# Replacements in an antibody Fv against a DUF3850 protein

The target is a DUF3850 domain-containing protein from Alphaproteobacteria.

Target sequence: MVESKTTFDKILERHRPPVEHVLKCWPEFFRAIRTGKKKHDLRRATDRSFQEGDTLLLREFDPKTNKYTGDVQRVLVTYITSSDLPCALSKDALHDDFCILSIELQ

Starting Fv, numbered sequentially along each chain: VH: EVQLQQSGAELVKPGASVKLSCTASGFTSTRYWAHWVKQRPEQGLEWIGRIRFDRGRTRYDPKFQGKATITADTSSNSAYLQVSSLTSEDTAVYYCARTLGRWPELYYWGQGTSVTVSS VL: DIQMTQTTSSLSASLGDRVTISCRASQDIENVLNWYQQKPDGTVKLLIYYAKNLQSGVPSRFSGSGSGTDYSLTISNLEQEDVATYFCQQTSSFPPTFGGGTKLEIK

A model of the two together, with the target as the first chain:
Amino acid sequence: MVESKTTFDKILERHRPPVEHVLKCWPEFFRAIRTGKKKHDLRRATDRSFQEGDTLLLREFDPKTNKYTGDVQRVLVTYITSSDLPCALSKDALHDDFCILSIELQ
Amino acid sequence: EVQLQQSGAELVKPGASVKLSCTASGFTSTRYWAHWVKQRPEQGLEWIGRIRFDRGRTRYDPKFQGKATITADTSSNSAYLQVSSLTSEDTAVYYCARTLGRWPELYYWGQGTSVTVSS
Amino acid sequence: DIQMTQTTSSLSASLGDRVTISCRASQDIENVLNWYQQKPDGTVKLLIYYAKNLQSGVPSRFSGSGSGTDYSLTISNLEQEDVATYFCQQTSSFPPTFGGGTKLEIK
Repeated sequence: MVESKTTFDKILERHRPPVEHVLKCWPEFFRAIRTGKKKHDLRRATDRSFQEGDTLLLREFDPKTNKYTGDVQRVLVTYITSSDLPCALSKDALHDDFCILSIELQ
Repeated sequence: EVQLQQSGAELVKPGASVKLSCTASGFTSTRYWAHWVKQRPEQGLEWIGRIRFDRGRTRYDPKFQGKATITADTSSNSAYLQVSSLTSEDTAVYYCARTLGRWPELYYWGQGTSVTVSS
Repeated sequence: DIQMTQTTSSLSASLGDRVTISCRASQDIENVLNWYQQKPDGTVKLLIYYAKNLQSGVPSRFSGSGSGTDYSLTISNLEQEDVATYFCQQTSSFPPTFGGGTKLEIK
């Protein structure tokens, strides 16, 4: 099936210059990421595109006070788990609207 | 080459329902979203909703909730839009569109289907 | 809902001109903005995604710019085939919304 391979190749080959996404991060997750314990981030995929090589500027945001704490952490997106290339478990467990970003501290 | 072929023009009476189809050729993946977009004369484009083709999960603009129903049939590579309780405000051209995988942009477009609701 | 405004509904220009079409969002959309071209026959094509990334196969005379709430599509060296209506679209916040369109004519 030549057309399915071509379509999949187009998804994989689509590129743009890396961008930095400014995102809220709750204090518990922010601390876990900063200390290297949490190496992924779950984000909605249907509204904006993420790409390997993008960065996230995570702004620590306290939902209890509804304020930014002033602390930030930059991370590199190294891989994206999504509905585009599911494995058996992610096919059933990962909602179509979301993706998982593998991240490295910067 | 991927093509989206939409069903033919419809002339319908107020209060009725219409079901429009959008069939893909040259495209074998089911891992994408199919979208429907309404264009009334001189009013631009309105997003109606989307369906995840392989899983059937839908999401609608709230103003079309209950008015529009989007379905998909993977065996015929077709997506459908049903518009119910038709009024003159439903007179429009309806486009189907598809994403390229998880990318949210409307990459492939059908030719549009004209629906005329005559009182 | 995020309102997208294209204040110029119709624009007339000459062959070879540089044309700029504006699009404003009612709130910051973080560059999550697309541009579409609708030809007179109704054919629709994606031109620009994520504010300034040119879709493969689109002529380099098209470019996108802007940030925050203000965005633009620029067509340099206008050609006859560019006669169309141009729509911006945001997908930053649900539901996706389009601008009202800008119809480009050549005189």

All structures and binding outcomes here are predictions, with no affinity measurements behind them.

## Step 1: VH F27Y/G101N, VL Y49N

VH F27 rests against target T7, VH G101 grazes I11 and D84, and the framework residue VL Y49 lies against R14 and R16 while hydrogen-bonding to the H15 backbone. The variant ranks lower than the start, which remains the incumbent. VH Y27 loses steady contact, VH N101 only brushes target R14, and VL N49 scarcely reaches target S49. Lost aromatic packing is a likely cost.

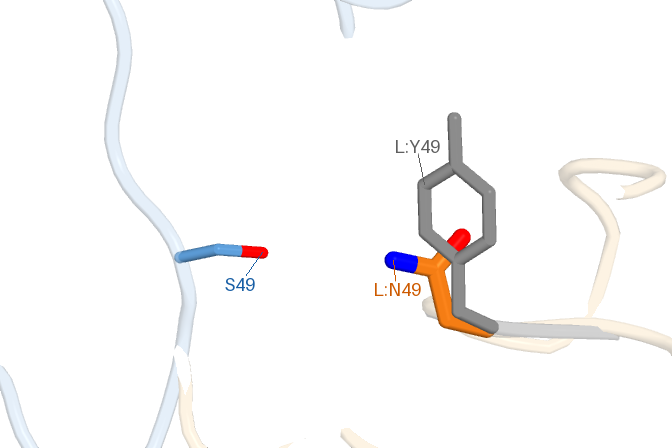
VL Y49N near target S49, with the old binder laid onto the new pose (old side chain gray, new orange, target blue). In every panel, a dashed line is a polar contact in that particular model; the text counts only contacts that most of the models share.

## Step 2: VH R52K, VL V32T/P96R

VH R52 hydrogen-bonds to target S83 and touches D96, VL V32 meets target R48, and VL P96 has no steady partner. Together the replacements are predicted to improve binding and are carried forward. VH K52 keeps only target D96, VL T32 contacts D47, and VL R96 hydrogen-bonds to the T46 backbone. Polar side chains may suit this charged target loop, though no single replacement can be credited.

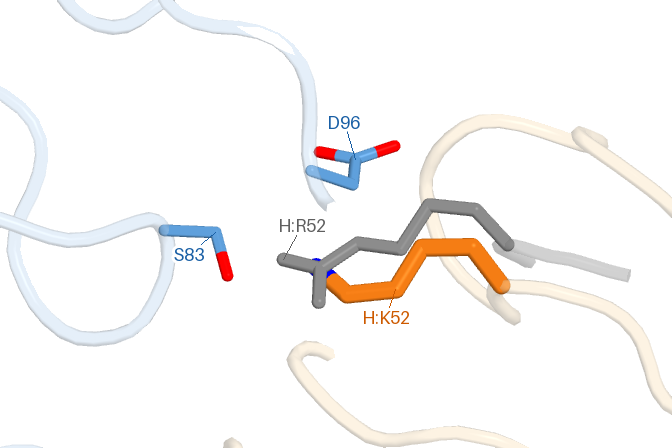
VH R52K with target S83 and D96.

## Step 3: VH E105R, VL E30Q/Y49R

VH E105 and VL E30 form salt bridges with target R14 and R48 respectively, while VL Y49 lies against R14 and R16. The result is far inferior by the score. No reliable pose emerges, but removing two acids and adding two arginines beside a basic patch plausibly causes repulsion.

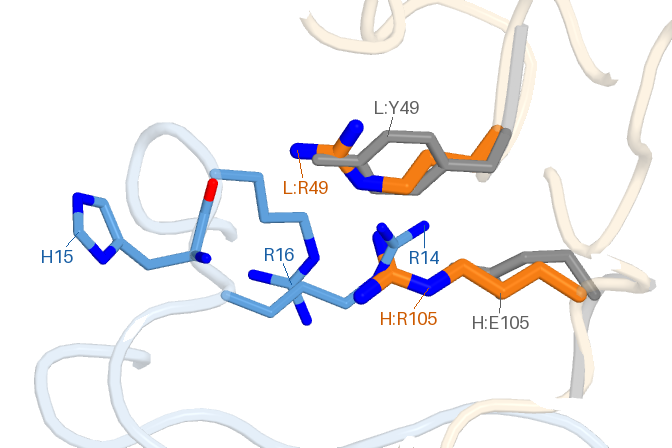
VL Y49R and VH E105R laid onto the earlier pose, with target R14, H15 and R16.

## Step 4: VH R55K/W103R/E105D

VH R55 engages target D96 and the K91 backbone. In CDR-H3, W103 lies against target R14 and S49, and E105 pairs with R14. This combination ranks worse. In a shifted pose VH K55 keeps both partners, but VH R103 and D105 lose target R14, which points to CDR-H3 as the likelier cause.

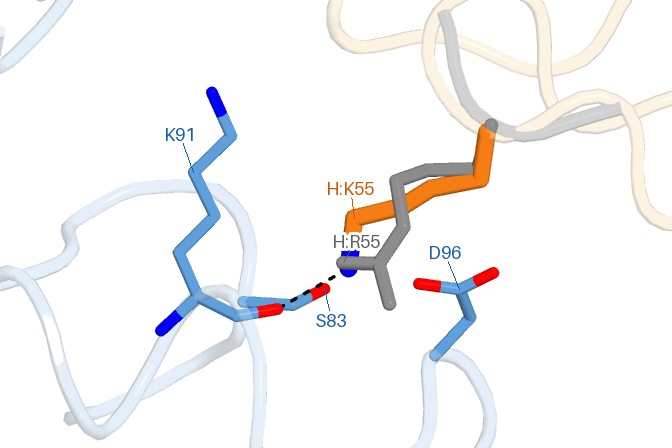
VH R55K with target S83, K91 and D96.

## Step 5: VH K52R/E105D, VL T32V

VH K52, touching target D96, and VL T32, touching D47, revert to their starting residues, while VH E105, paired with target R14, is shortened. The changes are predicted to impair binding. The original contacts with target S83 and R48 return and the salt bridge survives, but VH R102 loses its hydrogen bond to target S49, so the cost may be indirect.

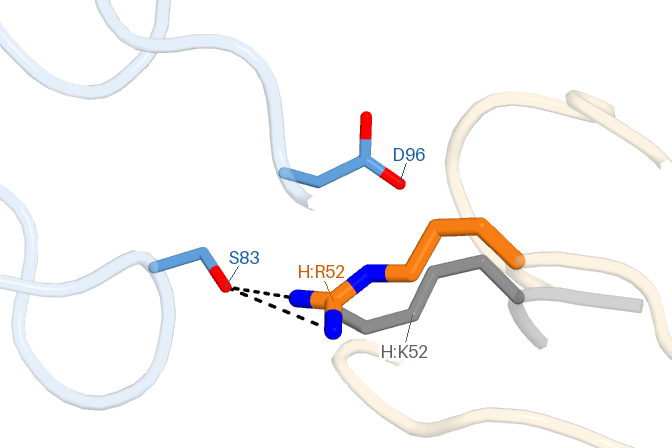
VH K52R with target S83 and D96.

## Step 6: VH F27W/R59Y, VL S92P

VH R59 forms a salt bridge with target D97, close to R44. VH F27 and VL S92 only graze target T7 and D47. The variant ranks far lower. VH Y59 offers target D97 a hydrogen bond without the charge, and the other two positions stay marginal. The lost ion pair may matter, as may proline's constraint on CDR-L3.

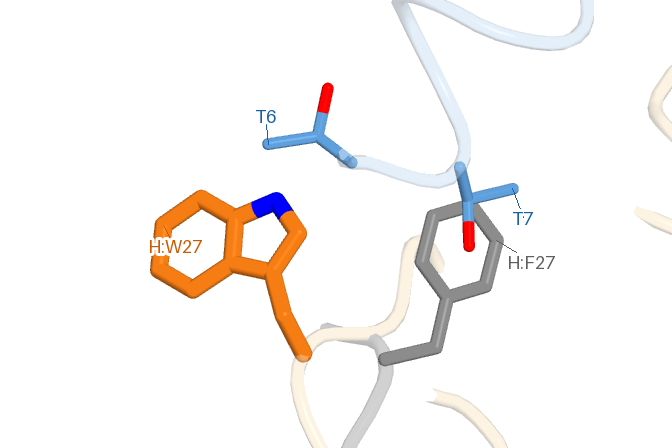
VH F27W near target T6 and T7, with the old binder laid onto the new pose.

## Step 7: VH F53L/E105D, VL T32V

VH F53 has no steady contact, VH E105 pairs with target R14, and VL T32 meets D47. By the score, this design is inferior. VH L53 stays unengaged and VH D105 keeps the salt bridge, while VL V32 only skims target D47 and R48. Step 5 shares E105D and T32V, casting suspicion on them without separating their effects.

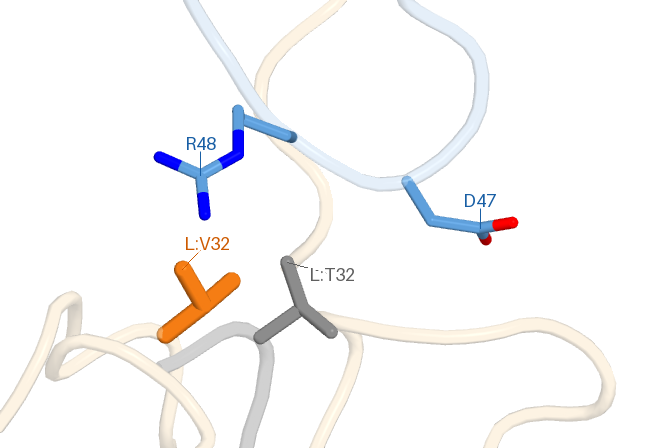
VL T32V with target D47 and R48.

## Step 8: VH R102M, VL N53S/Q55R

VH R102 pairs with target D84, touches I80 and hydrogen-bonds to S49 and the F50 backbone. VL N53 contacts target R16, and VL Q55 hydrogen-bonds to R14. The ranking is essentially unchanged, so the incumbent stays. As the pose shifts, both VL contacts fade and VH M102 settles against target A45, S82 and F98, keeping a backbone hydrogen bond to D84. Positive charge seems dispensable at this position.

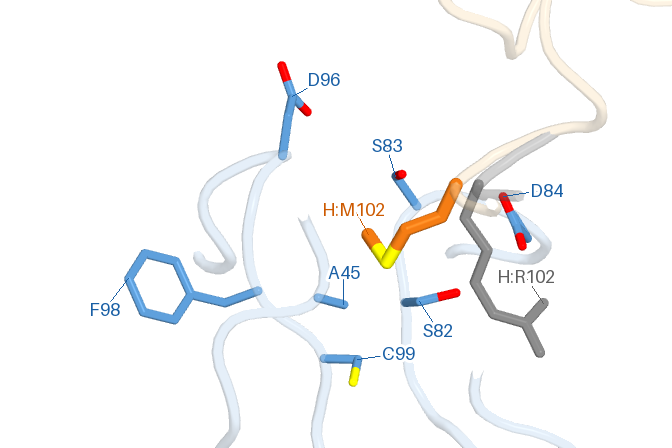
VH R102M with target A45, S82, D84 and F98.

## Step 9: VH R31Y/G101P, VL T91Y

VH R31 touches target P86, VH G101 grazes I11 and D84, and VL T91 hydrogen-bonds to the D47 backbone. These replacements are predicted to impair binding greatly. Both new VH residues contact target D84, and VL Y91 meets D47 without the hydrogen bond. Added bulk or a stiffer CDR-H3 may explain why the pose shifts and VH R102 loses its bonds to target S49 and F50.

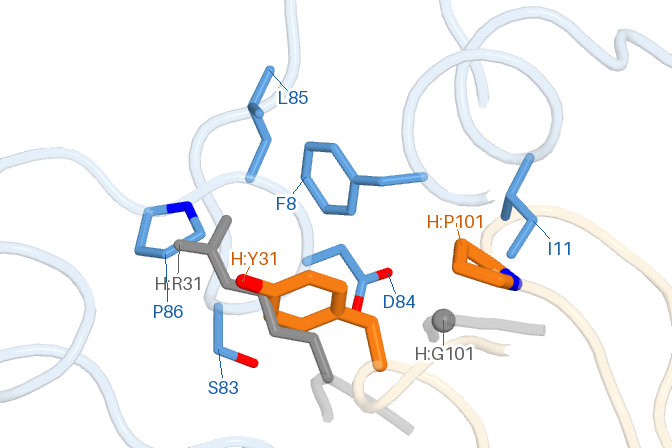
VH R31Y/G101P with target I11, D84 and P86.

## Step 10: VH S29F/W33Y/R102N

VH S29 touches target T7, VH W33 lies against D96, and VH R102 reaches S49, F50, I80 and D84. The variant ranks higher and becomes the incumbent. VH F29 meets target I11, VH Y33 only brushes D96 and D97, and VH N102 retains the backbone bond to D84.

The pose shifts, adding hydrogen bonds from the VH L100 backbone to target R14 and from VH W103 to the target F50 backbone. These and the hydrophobic contact with I11 may outweigh losses such as the VH E105 salt bridge.

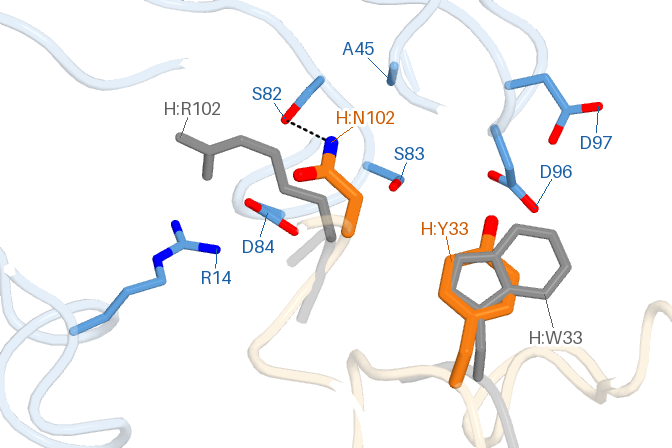
VH W33Y/R102N with target D84, D96 and D97.

## Step 11: VH F29P/Y33F, VL T32V

VH F29 sits against target I11, VH Y33 skims D96 and D97, and VL T32 contacts D47 and R48. Against the new incumbent, this ranks far worse. VH P29 still touches target I11 and VH F33 remains marginal, but VL V32 and VL E30 both lose target R48. That broken salt bridge, or proline distorting CDR-H1, could be responsible.

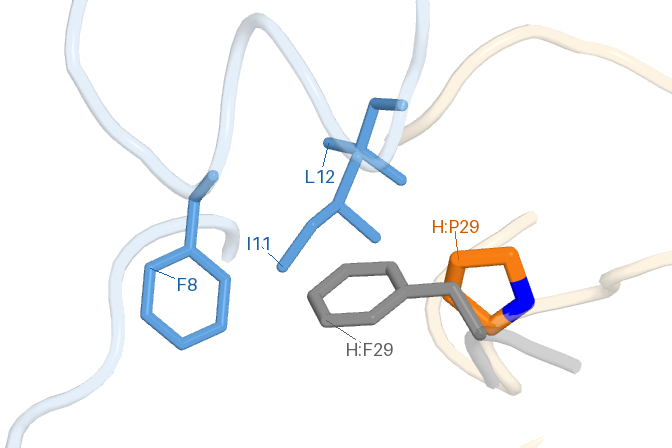
VH F29P with target F8, I11 and L12.

## Step 12: VH F27Y/R50F, VL Y49A

VH F27 now lacks a steady partner, VH R50 pairs with target D97, and VL Y49 lies against R16. The variant is inferior by the score. VH Y27 gains target T7, but VH F50 and VL A49 hold no contact. In the shifted pose VH R57 and R59 also lose their salt bridges, suggesting a poorer match to target D96 and D97.

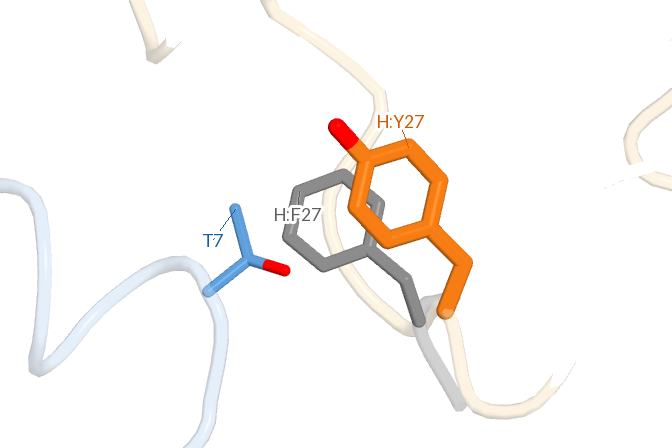
VH F27Y near target T7, with the old binder laid onto the new pose.

## Step 13: VH R55L/L100D, VL S92A

VH R55 engages target K91 and D96, VH L100 lies along R14, and VL S92 grazes D47. The set is predicted to impair binding severely. The complex cannot be placed with confidence, so the explanation is tentative: leucine cannot form a salt bridge, and aspartate gives up nonpolar packing.

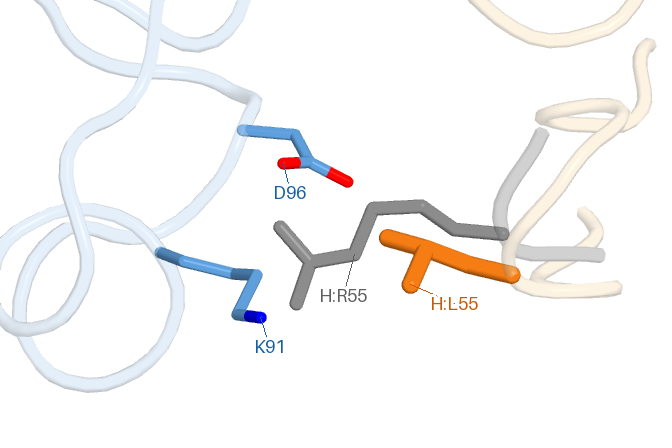
VH R55L laid onto the earlier pose, with target K91 and D96.

## Step 14: VH N102H, VL T91N/S92D

The VH N102 backbone hydrogen-bonds to target D84. VL T91 bonds to the backbone of target D47, a residue VL S92 only brushes. This design ranks much lower. VL D92 gains a salt bridge with target R48, but the pose shifts and both hydrogen bonds disappear, apparently a poor exchange.

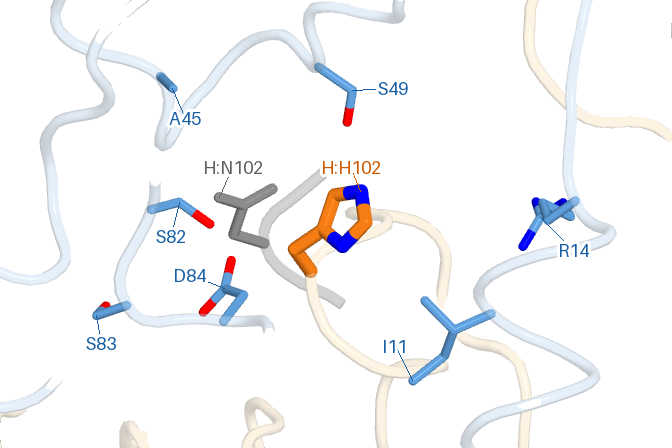
VH N102H with target R14, S49 and D84.

## Step 15: VH L100Y/N102R/Y107L

VH L100 and N102 bond through their backbones to target R14 and D84 respectively, while VH Y107 is unengaged. By the score, the variant is far inferior. VH Y100 and L107 both touch target R14, and VH R102 pairs with D84. Position 100 loses its backbone bond and VH R55 trades target D96 for D92, but the contacts do not readily explain so large a drop.

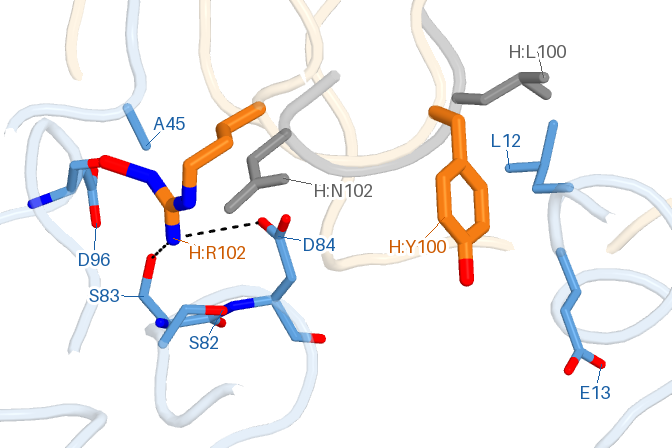
VH L100Y/N102R with target L12, E13, A45 and D84.

## Step 16: VH R31Q/R50K/G101A

VH R31 contacts target D84 and P86, VH R50 pairs with D97, and VH G101 skims L12, R14 and D84. The result ranks far worse. In a shifted pose, VH Q31 loses target P86, VH K50 loses D97, and VH L100 leaves R14. VH A101 only grazes target D84. Every variant replacing this glycine has ranked lower, so the loop may need its flexibility.

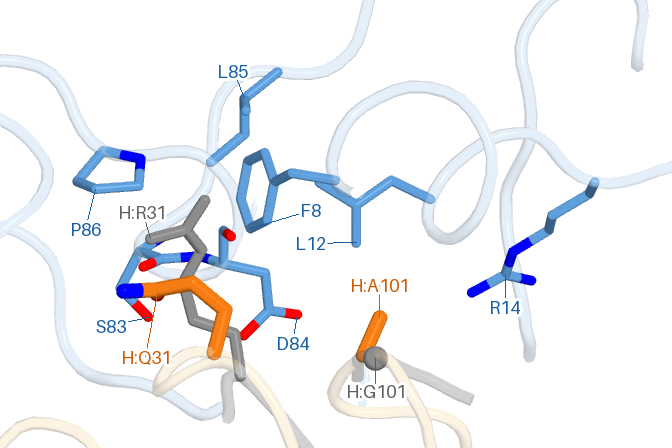
VH R31Q/G101A with target R14, D84 and P86.

## Step 17: VH Y33H/W103T, VL Y50K

VH Y33 brushes target D96 and D97, VH W103 spans R14, R16 and S49 to Q51, and VL Y50 meets V19 and R48. These changes are predicted to impair binding sharply, and no trustworthy pose is found. Removing two well-engaged rings and putting lysine near target R48 are plausible causes.

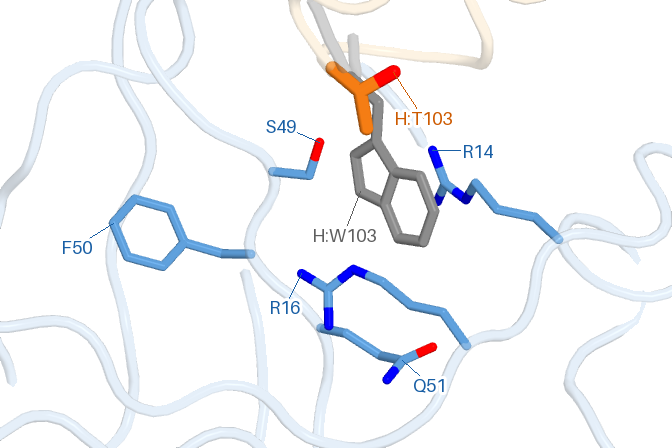
VH W103T laid onto the earlier pose, with target R14, R16, S49, F50 and Q51.

## Step 18: VH F27W/R50K/N102S

VH F27 is unengaged, VH R50 pairs with target D97, and VH N102 holds D84. The variant ranks far lower. VH W27 reaches target K10, VH K50 keeps the salt bridge, and VH S102 hydrogen-bonds to D84. These contacts do not explain the drop, which may come from a pose shift that separates VH W103 from target R16 and Q51.

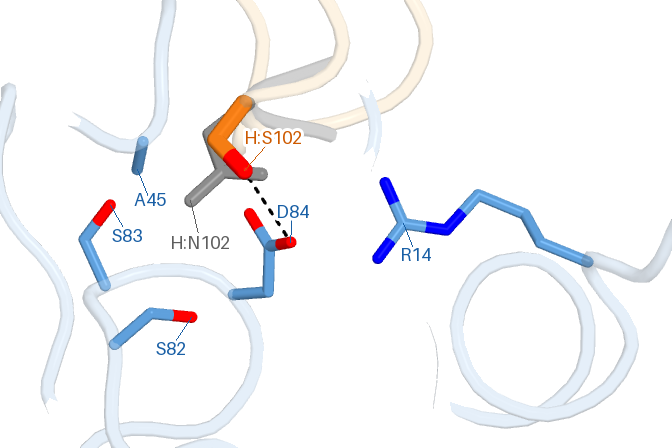
VH N102S with target S82, S83 and D84.

## The best design

The incumbent from step 10 is the best overall and ranks far better than the start. It carries VH S29F/W33Y/R52K/R102N and VL V32T/P96R.

Final sequence: VH: EVQLQQSGAELVKPGASVKLSCTASGFTFTRYYAHWVKQRPEQGLEWIGRIKFDRGRTRYDPKFQGKATITADTSSNSAYLQVSSLTSEDTAVYYCARTLGNWPELYYWGQGTSVTVSS VL: DIQMTQTTSSLSASLGDRVTISCRASQDIENTLNWYQQKPDGTVKLLIYYAKNLQSGVPSRFSGSGSGTDYSLTISNLEQEDVATYFCQQTSSFPRTFGGGTKLEIK

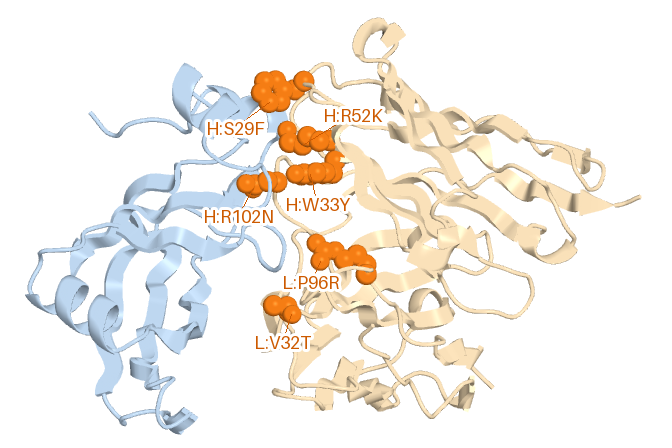
The final complex, target pale blue and binder pale orange, with side chains that differ from the start as orange spheres.

## What this target wants from a binder

Because the replacements came in groups, preferences at single positions are inferences. The predictions favor arginines at VH 50, 55, 57 and 59 facing target D96 and D97. Around target R14, R16 and R48, they favor rings at VH 103, VL 49 and VL 50, plus an acid at VL 30.

They also favor hydrogen bonds involving backbone: VH L100 and N102, flanking a glycine, hold target R14 and D84, while VL T91 and R96 hold target D47 and T46. Threonine at VL 32 suits that same loop, and phenylalanine at VH 29 suits target I11.

The predictions argue against adding positive charge beside the target's arginines, stripping out engaged rings, or introducing prolines into these loops. They also give little reward for a new salt bridge when backbone hydrogen bonds are lost along the way.